Side-chain replacements in an antibody Fv against a bacterial ABM domain

An arginine on one helix of the target, a bacterial ABM domain-containing protein, meets both chains of the starting antibody Fv. Beside it lie β-strands and a proline-containing loop. All structures and outcomes here are computed predictions, plausible but untested by experiment.

Target: MYAVFRETTYAPERPIQDAPEFVEFDRLHAGRPGYRGTVVTDVGDGRHLTMTLWATADDMHAAREALGPAIGKLLGPLMTAPSVLLGTGPVVVNDLLEAAAADGDIR

Starting design: VH: QVQLQESGPGLVAPSQSLSITCTVSGFSLTDYAVNWVRQPPGKGLEWLGMIFFNDVKLYNSALKSRLSISKDNSKSQVFLKMNSLHTDDTARYYCARSFQEDLDYWGQGTTLTVSS VL: DIVLTQSPASLSASVGETVTITCRASGNINNALAWYQQKQGKSPQLLVYYASKLADGVPSRFSGSGSGTQYSLKINSLQPEDFGSYYCQHSRNFLVTFGGGTKLEIK

Backbone model:
Amino acid sequence: MYAVFRETTYAPERPIQDAPEFVEFDRLHAGRPGYRGTVVTDVGDGRHLTMTLWATADDMHAAREALGPAIGKLLGPLMTAPSVLLGTGPVVVNDLLEAAAADGDIR
Amino acid sequence: QVQLQESGPGLVAPSQSLSITCTVSGFSLTDYAVNWVRQPPGKGLEWLGMIFFNDVKLYNSALKSRLSISKDNSKSQVFLKMNSLHTDDTARYYCARSFQEDLDYWGQGTTLTVSS
Amino acid sequence: DIVLTQSPASLSASVGETVTITCRASGNINNALAWYQQKQGKSPQLLVYYASKLADGVPSRFSGSGSGTQYSLKINSLQPEDFGSYYCQHSRNFLVTFGGGTKLEIK
């Protein structure tokens, strides 16, 4: 499993989860082979920290190539600055799936 | 076939202004950001700024007061303007496409000489 | 802001040798590093991104490695076309930063 950490700054006037362009990008992102999940955290002033999980590094690289144009088209209108790569690397511990399975939430 | 090509005046006197045009093909300026980078003779690379796909502009803070970047999406052109030229501004000027954080395609560059 | 220090500044080597070029970051950059090759008289070309992923069309004799603040580009079995300058690059806080470069010359 491989993770990508990014910071993306969006216009603060509107929550991104309500933007149709973000919802469509999230759908395309989640549709990529090897996708394992995304966490997007609002840390103030329009700044969002994003972690995306991939089954393999190859899946992550393929997704980067495939989704590059979609970032400009869909996320670009929402952004006030370029996305910043904070880091990327192999996942050595992942307790998120274990916690979600124990919850049993059907939603 | 992603391509970028710079065109500029070649020789300019000190204190005058520079205008360089980057003409792009094989991609849309609404999908990708374009950067300006210069390289003085025999020296390293210096990032000047970028224009983002939604027209947001970012500049090297040391040069920001003299720089202006703009674009025309319909003509596939990006423009660099630099005022108050010095001889230290003599360099090869490149435009380069961003693919996220990386500069994946570069133009051939155009040489600017600032000479009194 | 992050400062990138490359070493050596210049290096002489023969065809067929293996060389290593280093890039030190002034702070932890978590694999958010790219390498560029600039052949003499040419524009730079992307070689490596994410510290270790080869860009499309880059020969496998190139490899990137490292973590944290310390990164390396290794060129196995040098070819005549590999001579030129090499630059590392990182982006943070909406600033693109290049290392000072390493000039690789034929011995």
């Amino acid at each position: 499993m491989y993770a990508v950490f990014r910071e993306t700054t969006y216009a603060p006037e509107r929550p991104i989860q309500d933007a149709p362009e973000f919802v469509e990008f999230d759908r395309l992102h989640a549709g990529r082979p090897g996708y394992r999940g995304t966490v997007v955290t609002d840390v103030g002033d329009g700044r969002h920290l994003t972690m995306t999980l991939w089954a393999t590094a190859d899946d992550m690289h393929a997704a980067r190539e495939a989704l590059g144009p979609a970032i400009g088209k869909l996320l670009g209108p929402l952004m006030t600055a370029p996305s910043v790569l904070l880091g990327t690397g192999p996942v050595v511990v992942n307790d998120l799936l274990e916690a979600a399975a124990a919850d049993g939430d059907i939603r | 076939q992603v391509q970028l090509q710079e065109s500029g005046p070649g020789l300019v006197a000190p204190s005058q202004s520079l205008s360089i045009t980057c003409t792009v093909s094989g991609f849309s300026l609404t999908d990708y950001a374009v950067n300006w980078v210069r390289q003085p003779p025999g020296k390293g690379l210096e990032w000047l700024g970028m224009i983002f796909f939604n027209d947001v502009k970012l500049y090297n803070s040391a040069l920001k007061s003299r720089l202006s970047i703009s674009k025309d999406n319909s003509k596939s052109q990006v423009f660099l303007k630099m005022n108050s030229l010095h001889t230290d501004d003599t360099a090869r000027y490149y435009c380069a496409r961003s693919f996220q954080e990386d500069l994946d395609y570069w133009g051939q560059g155009t040489t600017l000489t600032v000479s009194s | 802001d992050i400062v990138l220090t490359q070493s050596p500044a210049s290096l002489s080597a023969s065809v067929g040798e293996t060389v290593t070029i280093t890039c030190r970051a002034s702070g932890n950059i978590n694999n958010a590093l790219a390498w560029y090759q600039q052949k003499q008289g040419k524009s730079p070309q992307l070689l490596v991104y994410y510290a270790s992923k080869l860009a499309d069309g880059v020969p496998s004799r190139f490899s990137g490695s490292g973590s944290g603040t310390q990164y390396s580009l290794k060129i196995n079995s040098l070819q005549p076309e590999d001579f030129g300058s090499y630059y590392c690059q990182h982006s943070r806080n909406f600033l693109v930063t290049f290392g000072g470069g390493t000039k690789l010359e034929i011995k």

Numbering is sequential along each chain. Antibody residues are labelled VH or VL, and all others belong to the target. Each trial modifies the best design so far and is compared with it.

The first trial, VL Asn30 to Gln, is predicted to impair binding severely. In CDR-L1, the asparagine hydrogen-bonds to the backbone of strand residue Leu86, and its main chain pairs with Thr88. The variant has no reliable pose, possibly because the longer side chain misplaces the amide.

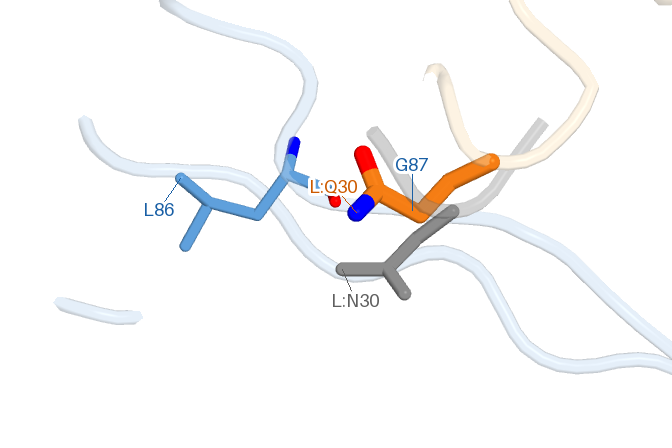
VL Asn30 to Gln near Leu86 and Gly87, with the old side chain gray, the new one orange and target residues blue. Throughout, dashed lines are the polar contacts of just the one model drawn; the text counts only contacts that most of the models share.

With VH Val56 to Ile, the ranking is essentially unchanged. This CDR-H2 residue keeps its contact with loop residue Thr80 and also reaches Ala81, but the added packing brings no evident benefit, and valine stays.

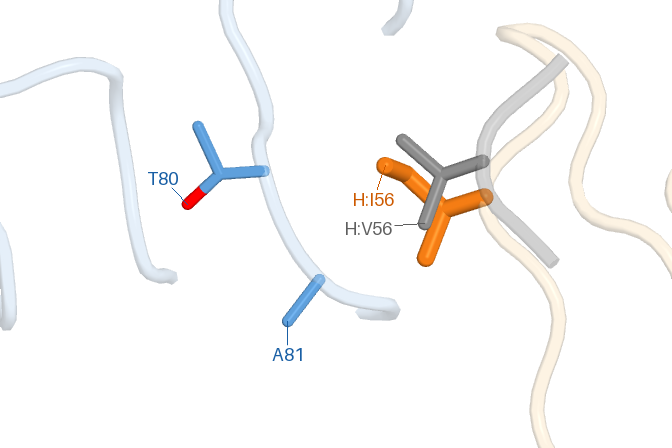
VH Val56 to Ile beside Thr80 and Ala81.

VH Phe52 to Glu with VL Tyr49 to His ranks far lower. The CDR-H2 phenylalanine covers Met79, Ala81 and Pro82, and the framework tyrosine lies against Arg64, the helical arginine. No dependable pose remains. A carboxylate probably suits the nonpolar loop poorly, though either replacement could be responsible.

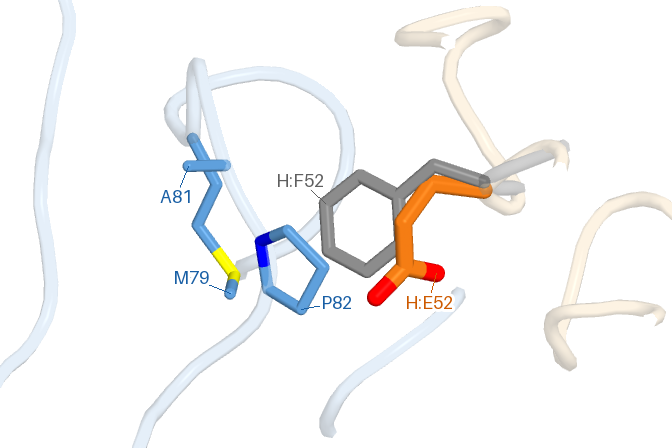
VH Phe52 to Glu near Met79, Ala81 and Pro82, with the variant superimposed on the earlier design's pose.

VH Phe99 to Leu is expected to help, and it is carried forward. In CDR-H3, phenylalanine packs against Arg64, Glu65 and Gly68, with a backbone hydrogen bond to Arg64. Leucine shows only the packing with Arg64 and Gly68. VL Tyr49 and VL Asp56 gain hydrogen bonds to His61, while VL Tyr50 loses packing with His61 and Arg64. The smaller nonpolar group may let the Fv settle better against the helix.

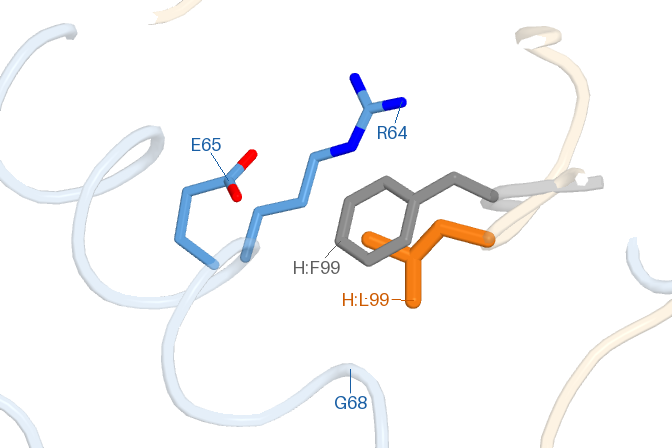
VH Phe99 to Leu with Arg64, Glu65 and Gly68.

Combining VH Asp102 to Asn with VL Ser91 to Val improves the modelled interface greatly, and both replacements join the best design so far. VH position 102 trades a salt bridge with Arg64 for a hydrogen bond, and VH Glu101 gains a salt bridge to that arginine. Removing one of two adjacent acids may free the other to pair with it. VL position 91 has no persistent target contact as either residue, but an indirect contribution cannot be excluded.

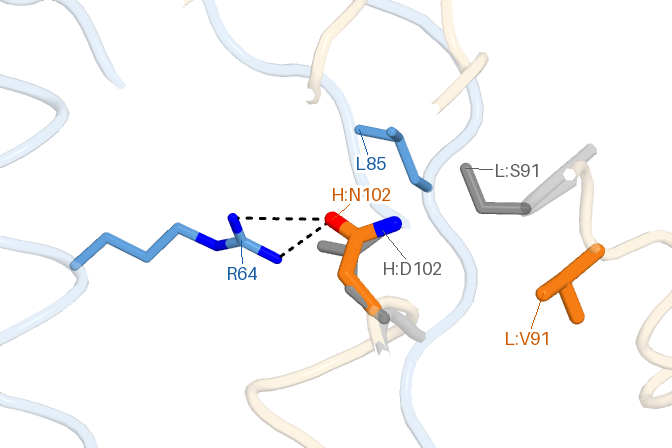
VH Asp102 to Asn and VL Ser91 to Val, shown with Arg64 and Leu85.

VH Asp31 to Pro with VL Tyr50 to Phe is predicted to impair binding greatly. The CDR-H1 aspartate touches Pro69. The CDR-L2 tyrosine now packs against Val4, Met60, Arg64, Leu85 and Thr88 and hydrogen-bonds to Arg6. Phenylalanine lacks the hydroxyl for that bond, and proline restricts the backbone, so either could explain why no reliable pose emerges.

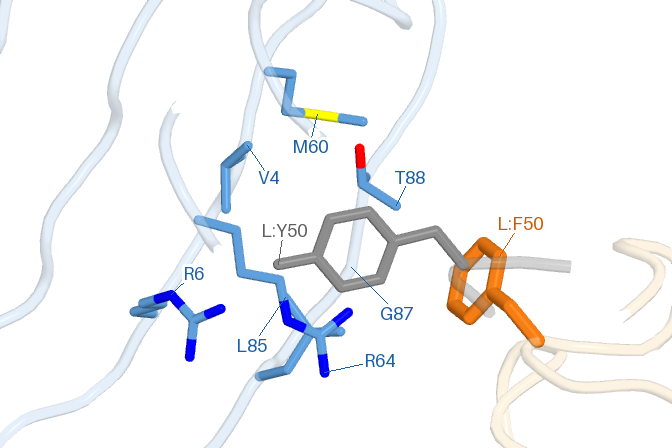
VL Tyr50 to Phe among Val4, Arg6, Met60, Arg64, Leu85 and Thr88.

For VH Leu58 to Phe with VL Tyr50 to His, the modelled interface deteriorates sharply. Phenylalanine adds Ala81 to leucine's contact with Pro82. Histidine gains His61 but loses Val4, Arg64 and the bond to Arg6, and VH Asn54 loses its bond to the Gly76 backbone. The smaller ring may fill the tyrosine's site poorly, although this trial does not isolate it.

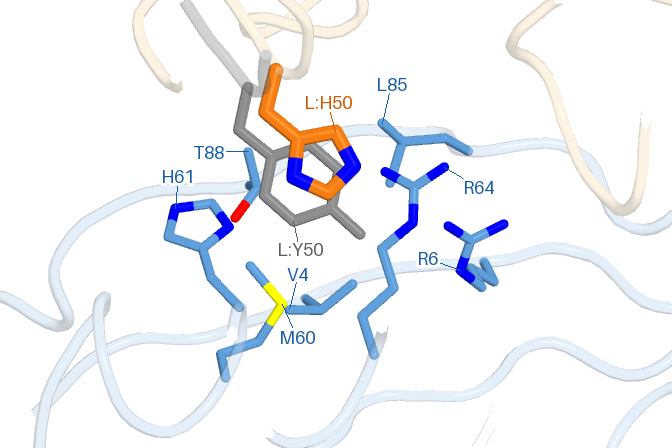
VL Tyr50 to His with Val4, Arg6, Met60, His61, Arg64, Leu85 and Thr88.

VH Tyr32 to Val with VH Asn54 to Ser ranks much lower. The tyrosine rests on Gly68 and Pro69, and the asparagine hydrogen-bonds to the backbone of Gly76 and Met79. The variant cannot be placed with confidence, perhaps because one or both shorter side chains fail to reach their partners.

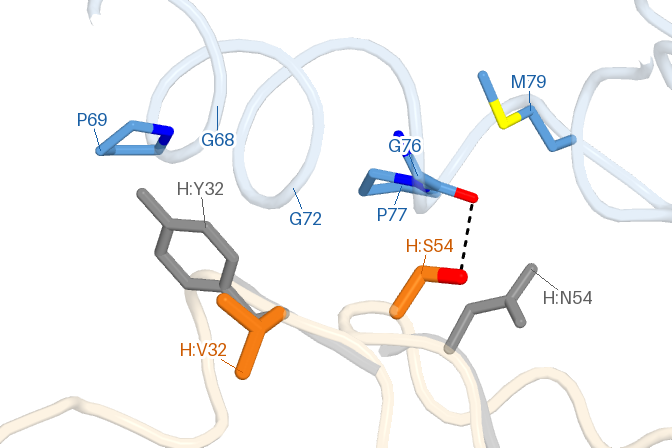
VH Tyr32 to Val and VH Asn54 to Ser near Gly68, Pro69, Gly76 and Met79.

VL Ala32 to Met is expected to hurt badly. Alanine's methyl group sits against Leu85, and methionine yields no reliable pose. The likely reason is that CDR-L1 lies too close to the strand to admit a long side chain.

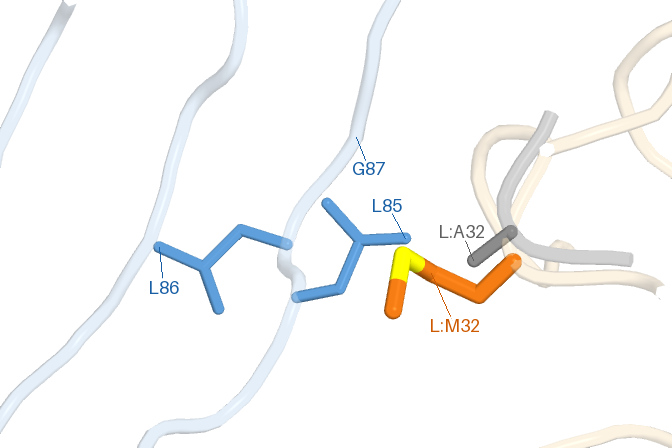
VL Ala32 to Met near Leu85, Leu86 and Gly87, with the variant overlaid on the earlier design's pose.

The modelled interface deteriorates greatly with VH Leu58 to Gln and VL Phe94 to Ile. Glutamine gives up leucine's contact with Pro82. In CDR-L3, isoleucine keeps Pro82 but loses Ala81 and Val84, which the ring also covers. Together they reduce the nonpolar packing around the proline, a plausible cause of the decline.

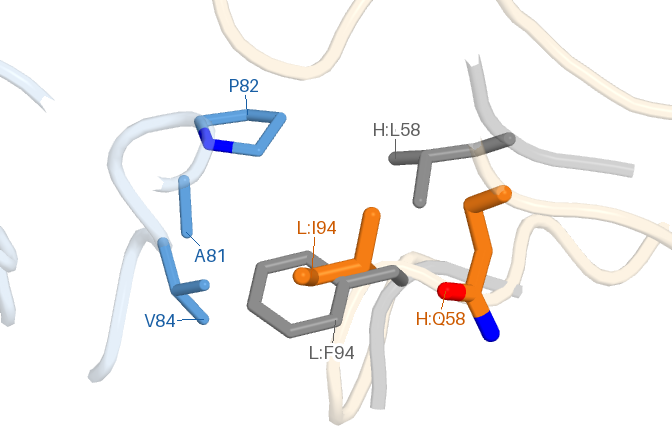
VL Phe94 to Ile and VH Leu58 to Gln around Ala81, Pro82 and Val84.

VH Asn102 to Glu with VL Asn30 to Trp ranks lower. The new glutamate forms a salt bridge with Arg64, while VH Glu101 loses its own and VH Gln100 loses a hydrogen bond to Arg6. This again suggests that adjacent acids compete. Tryptophan keeps the main-chain pairing with Thr88 but not the bond to Leu86, so both replacements may carry a cost.

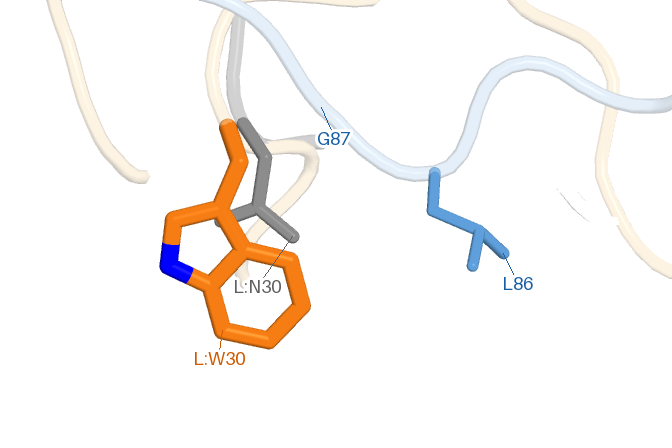
VL Asn30 to Trp beside Leu86 and Gly87.

VL Asn31 to Gly is predicted to impair binding severely. Asparagine packs on Thr88 and hydrogen-bonds to its backbone, whereas glycine makes no lasting contact. VL Tyr50 also loses Val4 and Arg6, suggesting that the asparagine helps position neighbouring parts of VL.

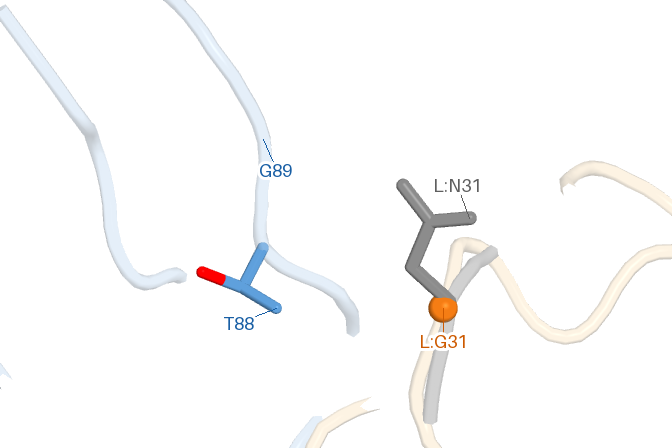
VL Asn31 to Gly near Thr88 and Gly89.

VH Leu99 to Asn ranks far lower. In the best design so far, leucine packs against Arg64 and Glu65 and makes a backbone hydrogen bond to Arg64. Asparagine is similar in size but gives no dependable pose, which suggests that this stretch of helix favors a nonpolar partner despite its charges.

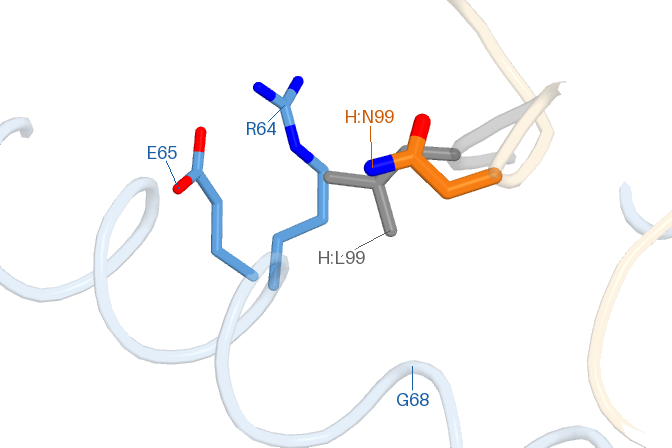
VH Leu99 to Asn with Arg64, Glu65 and Gly68.

VL Asn30 to Lys with VL Leu54 to Phe is expected to hurt greatly. The leucine only grazes His61, while the asparagine bonds to the Leu86 backbone. No reliable pose results. Loss of that short amide would fit the other replacements of VL Asn30, though the phenylalanine may contribute.

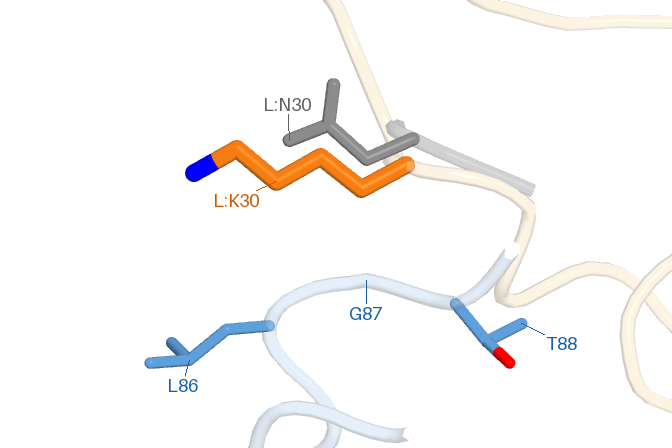
VL Asn30 to Lys near Leu86, Gly87 and Thr88, with the variant superimposed on the earlier design's pose.

With VL Tyr50 to Glu, the modelled interface deteriorates sharply. Glutamate forms a salt bridge with Arg64 and still touches Thr88, but loses Val4, Met60, Leu85 and the bond to Arg6. The new charge pair apparently cannot make up for the ring's broad packing and its hydroxyl.

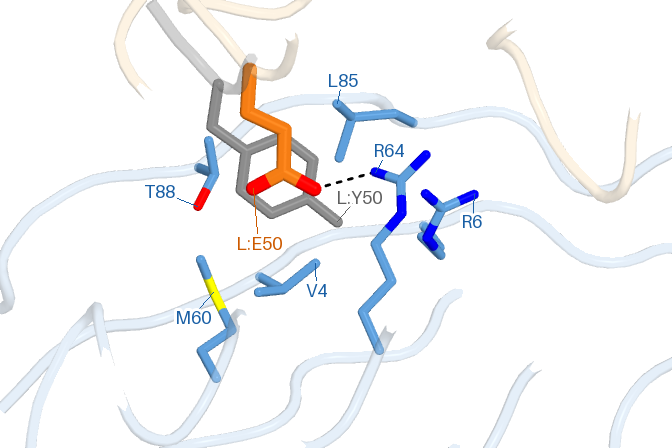
VL Tyr50 to Glu among Val4, Arg6, Met60, Arg64, Leu85 and Thr88.

VH Leu58 to Asp ranks much lower. Leucine packs against Pro82, and the variant has no trustworthy pose. A short, charged side chain probably makes a poor partner for the proline's hydrocarbon ring.

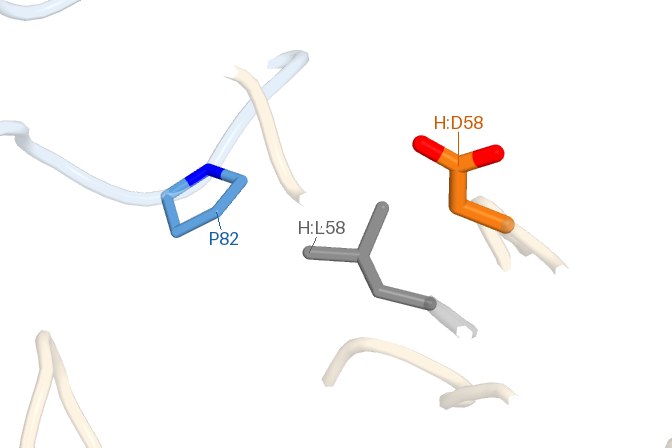
VH Leu58 to Asp beside Pro82.

VH Phe52 to Leu is predicted to impair binding greatly. Although leucine is also nonpolar, no reliable pose replaces the packing against Met79, Ala81 and Pro82. With the earlier glutamate variant, this suggests that the loop needs the breadth of an aromatic ring.

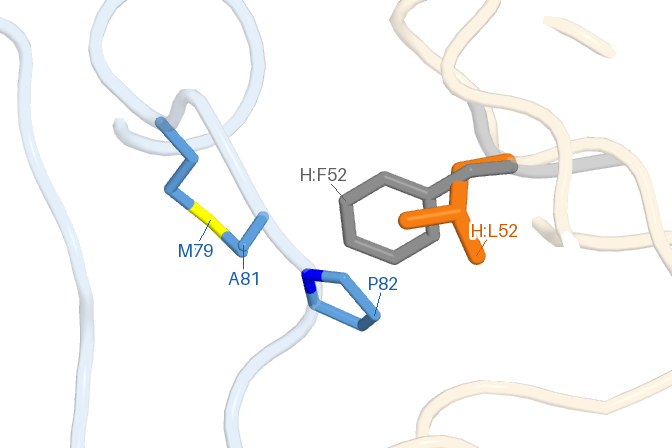
VH Phe52 to Leu near Met79, Ala81 and Pro82.

VH Asp31 to Leu is expected to hurt. The contact shifts from Pro69 to Gly72 and Lys73, a change that does not clearly explain the lower rank.

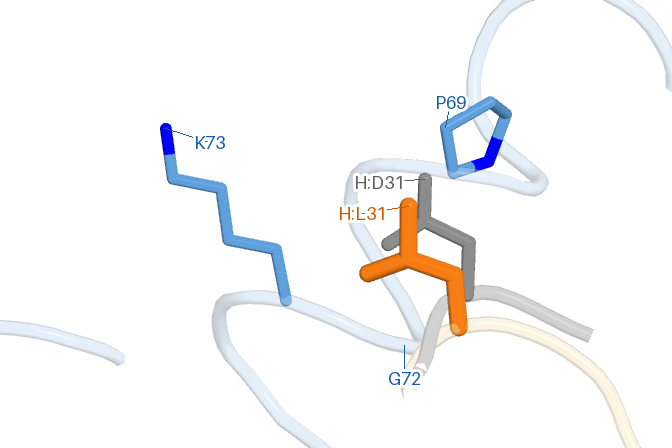
VH Asp31 to Leu with Pro69, Gly72 and Lys73.

The best design overall carries VH Phe99 to Leu, VH Asp102 to Asn and VL Ser91 to Val. It ranks far above the starting design, and its interface is predicted with confidence.

Final design: VH: QVQLQESGPGLVAPSQSLSITCTVSGFSLTDYAVNWVRQPPGKGLEWLGMIFFNDVKLYNSALKSRLSISKDNSKSQVFLKMNSLHTDDTARYYCARSLQENLDYWGQGTTLTVSS VL: DIVLTQSPASLSASVGETVTITCRASGNINNALAWYQQKQGKSPQLLVYYASKLADGVPSRFSGSGSGTQYSLKINSLQPEDFGSYYCQHVRNFLVTFGGGTKLEIK

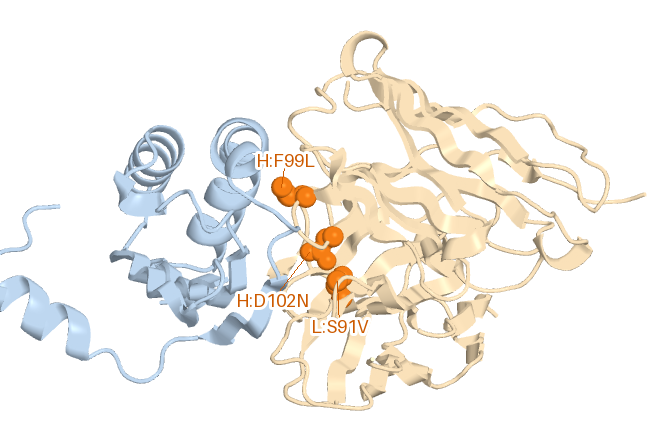
The final complex, with the target pale blue, the Fv pale orange and side chains that differ from the start as orange spheres.

Around Arg64 and Arg6, the predictions favor a nonpolar leucine at VH 99 and one acid, VH Glu101, bridging both arginines between neutral VH Gln100 and VH Asn102. The advantage of that asparagine is seen only alongside other replacements. At VL 50 they favor tyrosine, which combines broad packing with a bond to Arg6.

Along the strand from Leu85 to Thr88, the models prefer asparagines at VL 30 and 31 to bond with the target's backbone, and a small residue at VL 32. The loop around Pro82 is best served by aromatic VH Phe52 and nonpolar VH Leu58, with paired trials also supporting VL Phe94, VH Asn54 and, at Pro69, VH Tyr32. The predictions argue against charges facing that loop, a polar residue at VH 99, bulk at VL 32, and trading aromatic packing at VL 50 for a salt bridge.